This handout concerns a bacterial response regulator from Echinicola, a signalling protein of the kind typically switched on by phosphorylation. The sequence below may be just one domain of it.

Target sequence: MSKVVILEKDFDLADNIKEILSYKNYEVCSIGSGINSKALVNRFSPSFVILGTRLNGGKDGIETARDIRKDYSCPLLFLSTNENSESIRKLIKRIPNSFILQKPFSIKSLHLAVDQVLSPKQ

The binder is a small designed protein of 66 residues.

Starting design: MVKVKIKSKREVEFELPGEGIDNIRFDTEEDALRLVRETAKAKTQEEFGDIFIDVVIEIAREAAQQ

Predicted complex (target, then binder):
């Protein structure tokens, strides 16, 4: 069974994503902050991570992604808004094996993004 | 010491000295209470983190098996 970690402080959104992915037999862990995220990724061993750009606690999503990337190469799917600055999008592009899904998104858009994230790379 | 607060039936907030505040929401009140009960056994912040991750993972695996 494929595994996914969701790091997102908007719990209604996280619950929706969790429900959608559970229908496709994903094991899903969801938490609102980046504080324990590296330990969670290490011990859960997800196929990919979905993360918001702003999280609860002392870290943001970009900082959290950089911490994860230090030890893990799994794909990272960022959830961004139209209101995210160009600088935030540039920072995400500098993180290897990272992807962006823009909010608001449909169930179809989520599945397409996950397919892209899990596709073999050149 | 870690401060833990139930924010709602399904939401738990905890404050980690030197690191900040973290939040988690579960599908059920029973799962949220389980996290609080199990993490109350921790005697150090390191032990809290270990128990927290174990419980979160166990709950996710149980939910996927239903």
């Amino acid at each position: 069974m494929s595994k996914v970690v969701i790091l997102e402080k908007d719990f209604d959104l996280a619950d929706n994503i969790k429900e959608i992915l559970s229908y496709k037999n994903y094991e899903v862990c969801s938490i609102g902050s980046g504080i324990n995220s590296k330990a969670l990724v290490n011990r859960f061993s997800p196929s990919f991570v979905i993360l918001g750009t702003r999280l609860n606690g002392g870290k943001d999503g970009i900082e959290t992604a950089r911490d994860i990337r230090k030890d893990y190469s799994c794909p990272l799917l960022f959830l961004s808004t139209n209101e995210n600055s160009e600088s935030i999008r540039k920072l995400i592009k500098r993180i290897p094996n990272s992807f962006i899904l823009q909010k608001p998104f449909s169930i179809k858009s989520l599945h397409l993004a996950v397919d892209q994230v899990l596709s073999p790379k050149q | 010491m870690v401060k833990v607060k139930i924010k709602s039936k399904r939401e738990v907030e905890f404050e980690l000295p030197g690191e900040g505040i973290d939040n988690i929401r579960f599908d059920t009140e029973e799962d949220a209470l389980r996290l609080v009960r199990e993490t109350a056994k921790a005697k150090t912040q390191e032990e809290f983190g270990d128990i927290f991750i174990d419980v979160v993972i166990e709950i996710a695996r149980e939910a996927a098996q239903q």

Everything here is computed, not measured: the structures are modelled, and each verdict on binding is a prediction based on how a model scores the interface.

In the modelled complex, the binder meets the target with two neighbouring strands and one long helix. On the strands, binder I24 rests on target I31, and binder I21 and N23 pair backbone to backbone with target G57 and G32. Binder R25 forms salt bridges with target D12 and D15, while binder D27 does the same with target K18. The helix lays F52, I53, V56, I57, A60 and A64 over a largely greasy target surface that includes C29, I31, L40 and F44, and binder D54 pairs with target R43. Each variant below changes the working design, which is the best one so far.

Is the binding of the binder to the target predicted to be lower or higher after A63E? A63 sits on the binder's helix, near the interface but without a steady target contact.

Result: Lower, by a large margin, in the prediction. The model no longer finds a dependable placement for the complex, so there are no new contacts to read. One possible reason is that a bulkier, charged side chain is hard to accommodate here. The working design is unchanged.

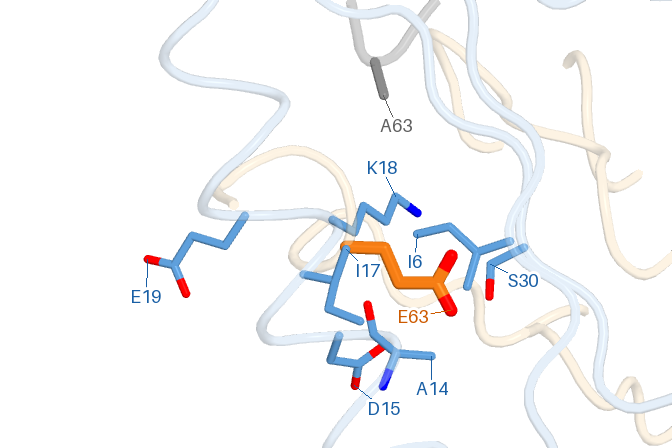
A63E, with the variant laid onto the earlier design's pose, near target residues D15 and K18; the old side chain is gray, the new one orange and the target blue. Here and below, any dashes link polar atoms that lie close in one sampled model; only those that persist from model to model count as bonds in the text.

Is the R25I + A64L variant predicted to be the better binder here? On the strand, R25 forms salt bridges with target D12 and D15, lies against F11 and hydrogen-bonds to F11's backbone. On the helix, A64 touches target M1 and E27.

Result: No, predicted far worse, with no trustworthy pose. Isoleucine cannot replace arginine's positive charge opposite two acids, which probably hurts. The two mutations arrive together, though, so A64L may share the blame. Neither is kept.

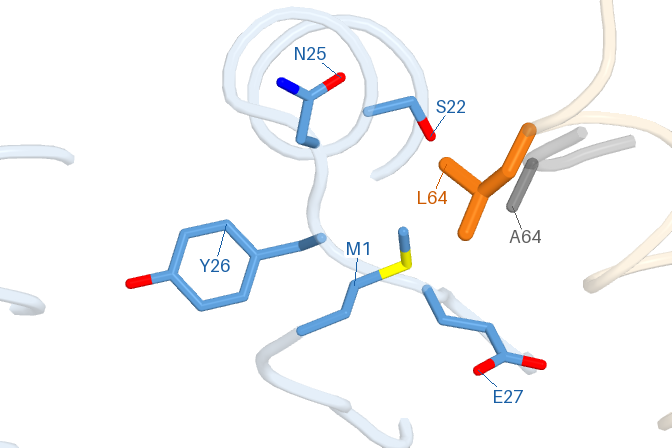
A64L on the binder's helix, with target residues M1 and E27 among those drawn.

Does D50N leave binding intact? D50 is on the helix, only grazing target R43.

Result: Yes, essentially untouched in the prediction. N50 now hydrogen-bonds to R43 through its backbone, while R25 loses its hydrogen bond to the backbone of target F11. Since D50 has little contact to begin with, removing its charge probably costs little. A tie doesn't displace the working design, so D50 stays.

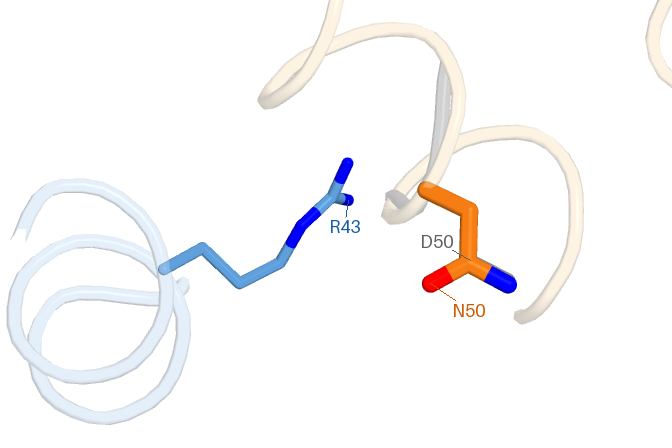
D50N beside target residue R43.

Suppose someone swapped in I24Q. Would that be an upgrade for binding? I24 is in the middle of the binder's edge strand, resting on target I31.

Result: No, a large downgrade in the prediction, and the model loses confidence in the complex. The likely reason is polarity: glutamine is a poor substitute for a greasy side chain facing another isoleucine. I24 remains.

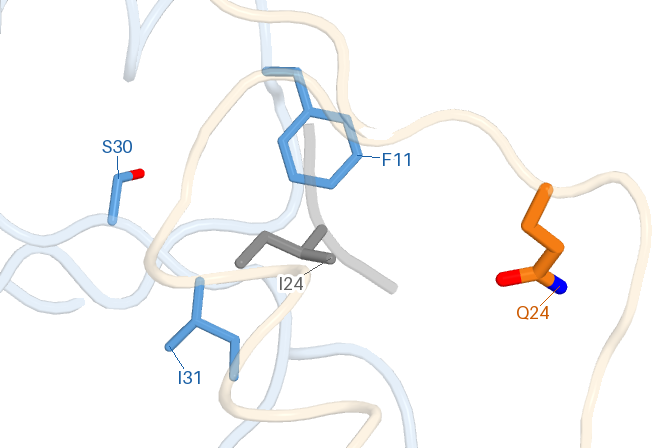
I24Q, with the variant laid onto the earlier design's pose, near target residues F11, S30 and I31.

Is the predicted binding lower or higher after L16Y? L16, on the neighbouring strand, rests on target I35.

Result: Higher, predicted plainly better. Y16 keeps the contact with I35 and adds a hydrogen bond to target N36, which binder F52 now touches as well. Tyrosine probably suits this spot because it offers both a greasy ring and a polar hydroxyl. L16Y joins the working design.

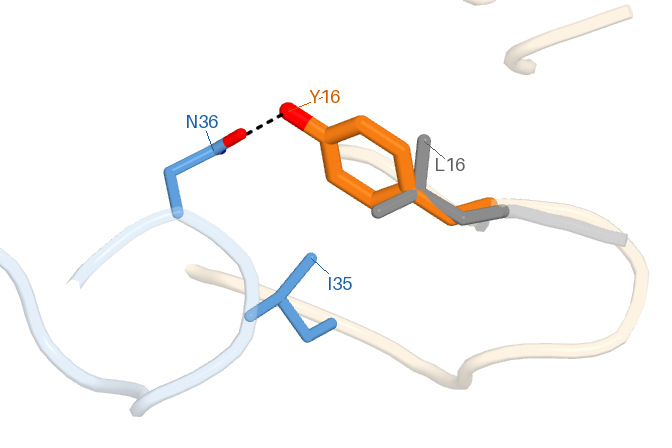
L16Y beside target residues I35 and N36.

Is the F52Q + A60F variant predicted to be the better binder? Both positions are on the helix. F52 covers target I31 and N36, while the small A60 has only light contact with target E27, V28 and C29.

Result: No, predicted far worse, again without a reliable pose. Glutamine gives up an aromatic surface over I31, and phenylalanine is much larger than alanine. Either change could be responsible, and the pair cannot say which. Both are dropped.

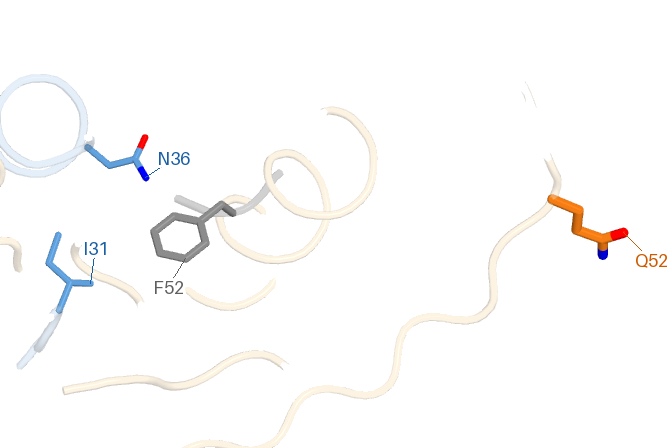
F52Q, with the variant laid onto the earlier design's pose, near target residues I31 and N36.

Does Y16F + I57F leave binding intact? Y16 touches target I35 and hydrogen-bonds to N36. I57, on the helix, is tucked against target L40, R43 and F44.

Result: No, it greatly impairs predicted binding, and no firm pose emerges. Y16F removes the hydroxyl that can bond to N36, while I57F puts a bulkier ring into a filled spot. Both are plausible causes, but they remain unseparated. Y16 and I57 stay.

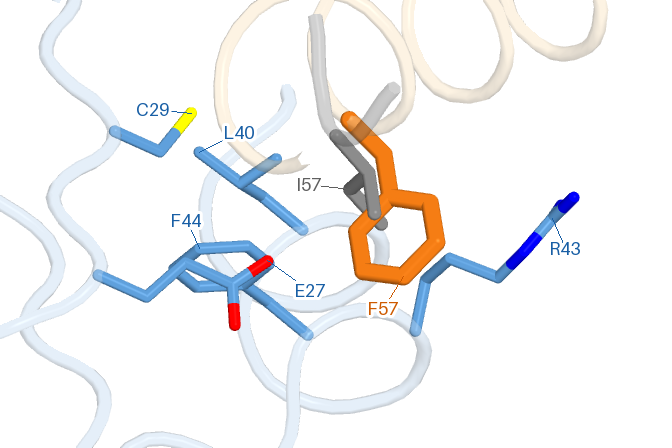
I57F on the binder's helix, near target residues L40, R43 and F44.

Suppose someone swapped in G49L + V56I. Would that be an upgrade? G49, near the start of the helix, has only passing contact with target N36 and R43. V56, farther along, sits on target C29.

Result: Yes, a plain upgrade in the prediction. L49 now covers target N36 and A39, and I56 keeps its hold on C29. Nearby, Y16 gains contact with N36 and E19 with I35, although N23 loses its backbone pairing with G32. The extra greasy surface probably helps, but the gain belongs to the pair. Both mutations are carried forward.

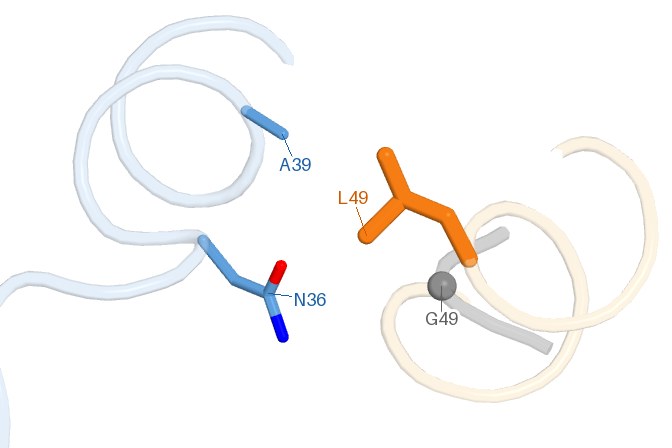
G49L on the binder's helix, near target residues N36 and A39.

Is the predicted binding lower or higher after D22T + R25N? D22 hydrogen-bonds to target S33 and to the backbone of G32 and S33. R25 still bridges D12 and D15.

Result: Lower, by a large margin. T22 has only faint contact with I31, G32 and S33, and N25 keeps F11 and a hydrogen bond to D15 but no salt bridge. Losing the positive charge beside two acids is a likely contributor, though D22T changes at the same time. The working design stands.

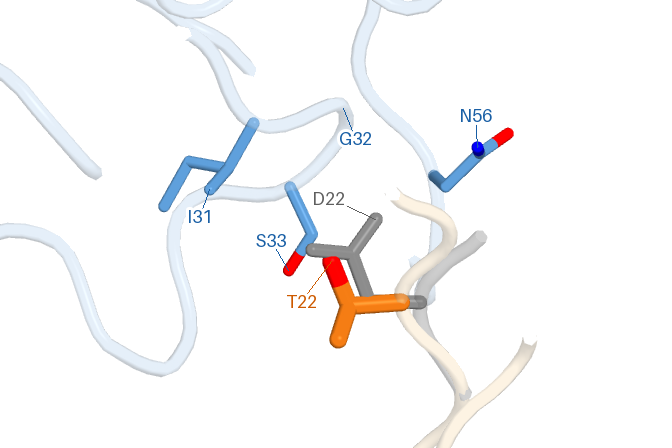
D22T beside target residues I31, G32, S33 and N56.

Is the D22N + D54W variant predicted to be the better binder? D22 has the contacts just described, and D54, on the helix, forms a salt bridge with target R43.

Result: No, predicted comparable. N22 keeps its hydrogen bond to S33 and also touches I35, while W54 finds no steady partner. N23 regains its pairing with G32 and bonds to N56, but Y16 loses its contacts with N36. Gains and losses may offset each other. Neither mutation is adopted.

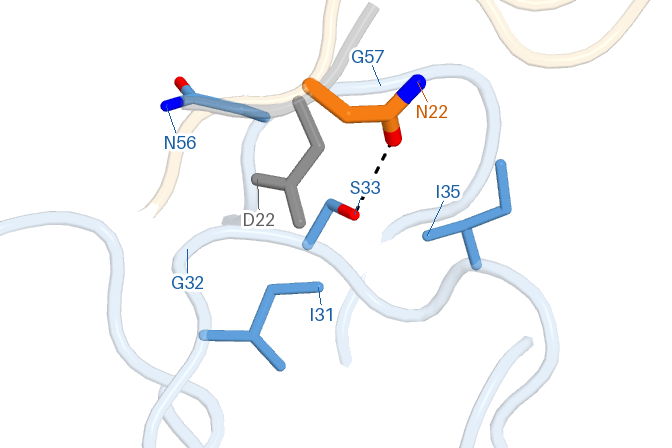
D22N beside target residues G32, S33, I35 and N56.

Does A63E leave binding intact in the present working design? It is the same mutation as before, in a background that now carries L16Y, G49L and V56I. A63 still has no steady contact.

Result: No, it impairs predicted binding, plainly though less drastically than before. This time there is a pose, and E63 forms a salt bridge with target K18. Meanwhile Y16 loses its contact with N36, and E19 its contact with I35. The new charge pair apparently doesn't repay those losses. A63 stays.

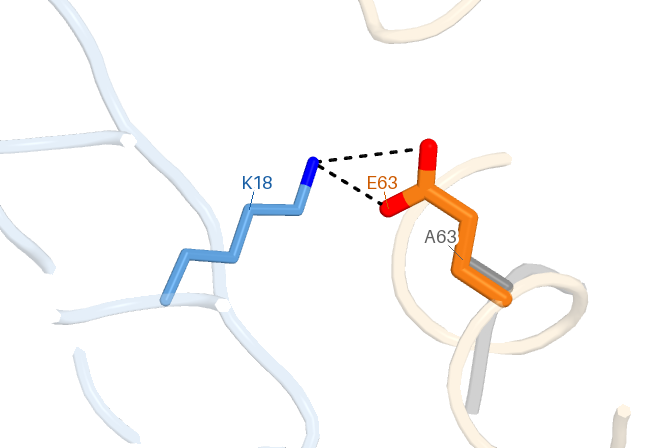
A63E near target residue K18.

Suppose someone swapped in D22L + D27N. Would that be an upgrade? D22 bonds with G32 and S33. D27, in a loop, forms a salt bridge with target K18 but also sits near the like-charged D15.

Result: No, more of a wash in the prediction. L22 trades hydrogen bonds for greasy contact with I31, S33, I35 and N36, and N27 hydrogen-bonds to K18. One kind of contact seems to stand in for another. The working design is unchanged.

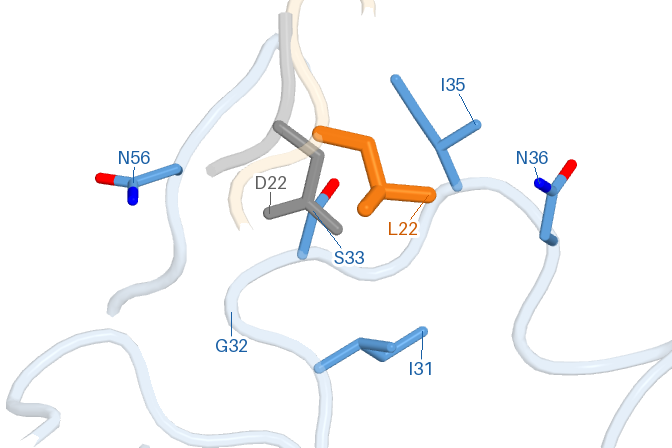
D22L from the D22L + D27N variant, near target residues I31, S33, I35 and N36.

Is the predicted binding lower or higher after D22L alone? The starting contacts are the same, and D27 is left as it is.

Result: Neither; essentially the same. L22 makes the same greasy contacts as in the pair, and N23 again reaches G32 and N56. With or without D27N the forecast is level, so that mutation seems to matter little alongside D22L. D22 stays for now.

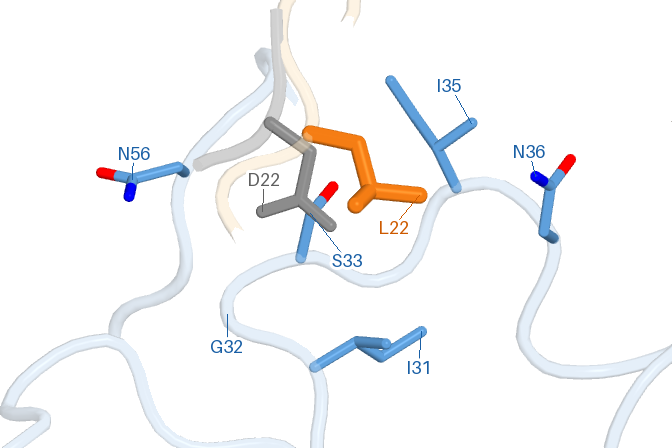
D22L as a single mutation, near target residues I31, S33, I35 and N36.

Is the I24R variant predicted to be the better binder? I24 still rests on target I31.

Result: No, predicted far worse. R24 hydrogen-bonds to the backbone of target S30 but gives up I31, and R10 loses its salt bridge with D15. A charged side chain probably pays too much to sit where a greasy one fits. I24 is retained.

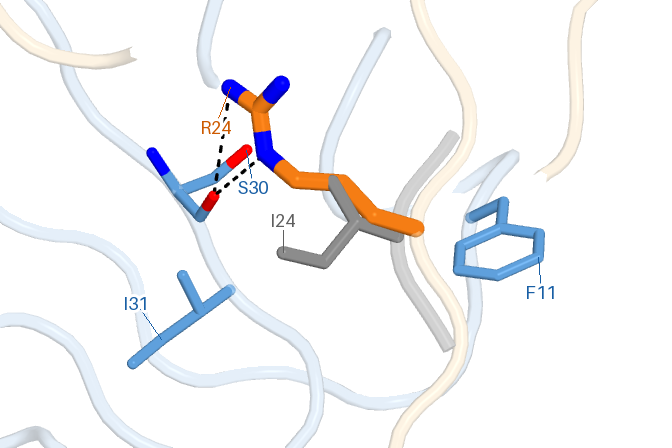
I24R near target residues F11, S30 and I31.

Does D22N + I24L leave binding intact? D22 bonds with G32 and S33, and I24 covers I31.

Result: Yes, and it improves it, plainly, in the prediction. N22 bonds to S33 and touches I35, L24 keeps I31, and N23 pairs with G32 and bonds to N56. Y16 loses its contacts with N36. Leucine keeps position 24 greasy, which fits the result, but the contacts don't show why the pair does better. Both mutations enter the working design.

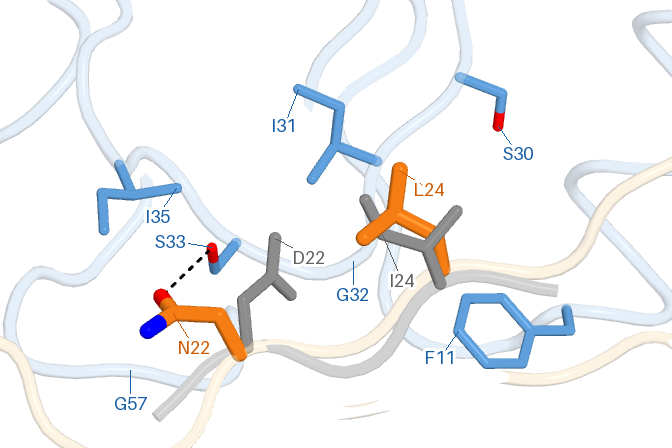
D22N and I24L on the binder's strand, near target residues I31, G32, S33 and I35.

Suppose someone swapped in L49I + D50E. Would that be an upgrade? L49 covers target I35 and N36, and D50 now forms a salt bridge with R43.

Result: No, a large downgrade in the prediction. I49 keeps only N36, and E50 hardly meets R43 despite having the same charge. E19 also loses I35 and its backbone pairing with G58. Side-chain shape and length probably matter here, though the two changes cannot be told apart. Both are rejected.

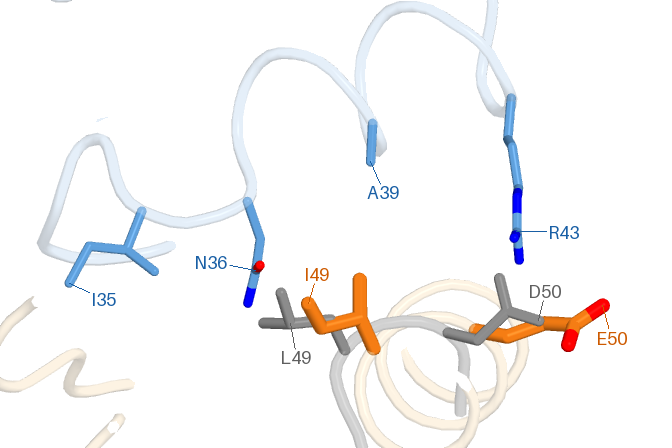
L49I and D50E on the binder's helix, near target residues I35, N36 and R43.

Is the predicted binding lower or higher after E19T + D50W? E19, on the strand, touches I35 and pairs with G58 through its backbone. D50 bridges R43.

Result: Lower, by a large margin. T19 barely reaches I35, and W50 covers A39 and R43 but cannot form a salt bridge. Losing the negative charge beside R43 may contribute, but E19T is an equal suspect. The working design holds.

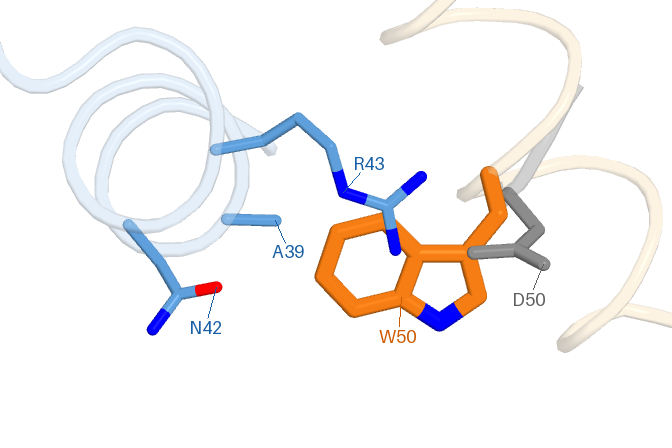
D50W on the binder's helix, near target residues A39, N42 and R43.

The best design therefore carries L16Y, D22N, I24L, G49L and V56I, and is predicted to bind far better than the starting one.

Final design: MVKVKIKSKREVEFEYPGEGINNLRFDTEEDALRLVRETAKAKTQEEFLDIFIDVIIEIAREAAQQ

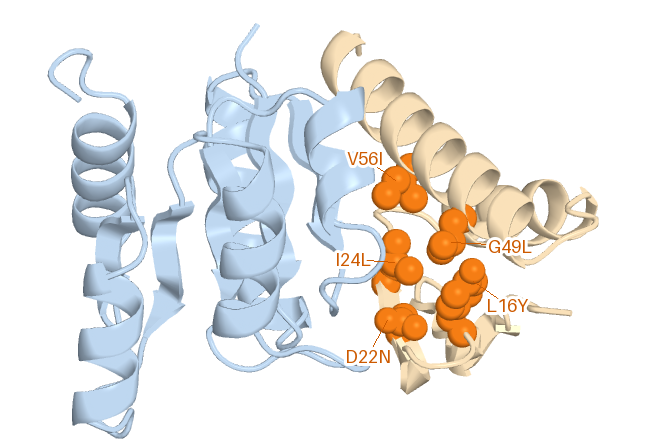
The whole final complex, with the target in pale blue, the binder in pale orange and the side chains that differ from the start as orange spheres.

What does this target want from a binder? The predictions favor a greasy side chain at binder position 24, over target I31: glutamine and arginine each fail there alone, while leucine appears in a winning pair. Position 16 favors tyrosine over leucine, beside I35 and N36. Position 22 is forgiving, since leucine is level with aspartate and asparagine does well in company.

Charge matters at the edges. Arginine at 25 faces D12 and D15, and both variants that remove it fall far behind, though never as single mutations. Aspartate at 50 can pair with R43, yet asparagine was level in the starting design, and the failures of glutamate and tryptophan came with partners. The salt bridges from 54 and 27 look less critical, as variants without them can hold level.

Along the helix, positions 49, 52, 53, 56 and 57 carry greasy contacts, and leucine at 49 with isoleucine at 56 is the favored combination. The predictions advise against glutamate at 63, which lost in both backgrounds. They also urge caution with polar residues at 52 and with bulkier ones at 57, 60 and 64, where the evidence comes only from paired mutations.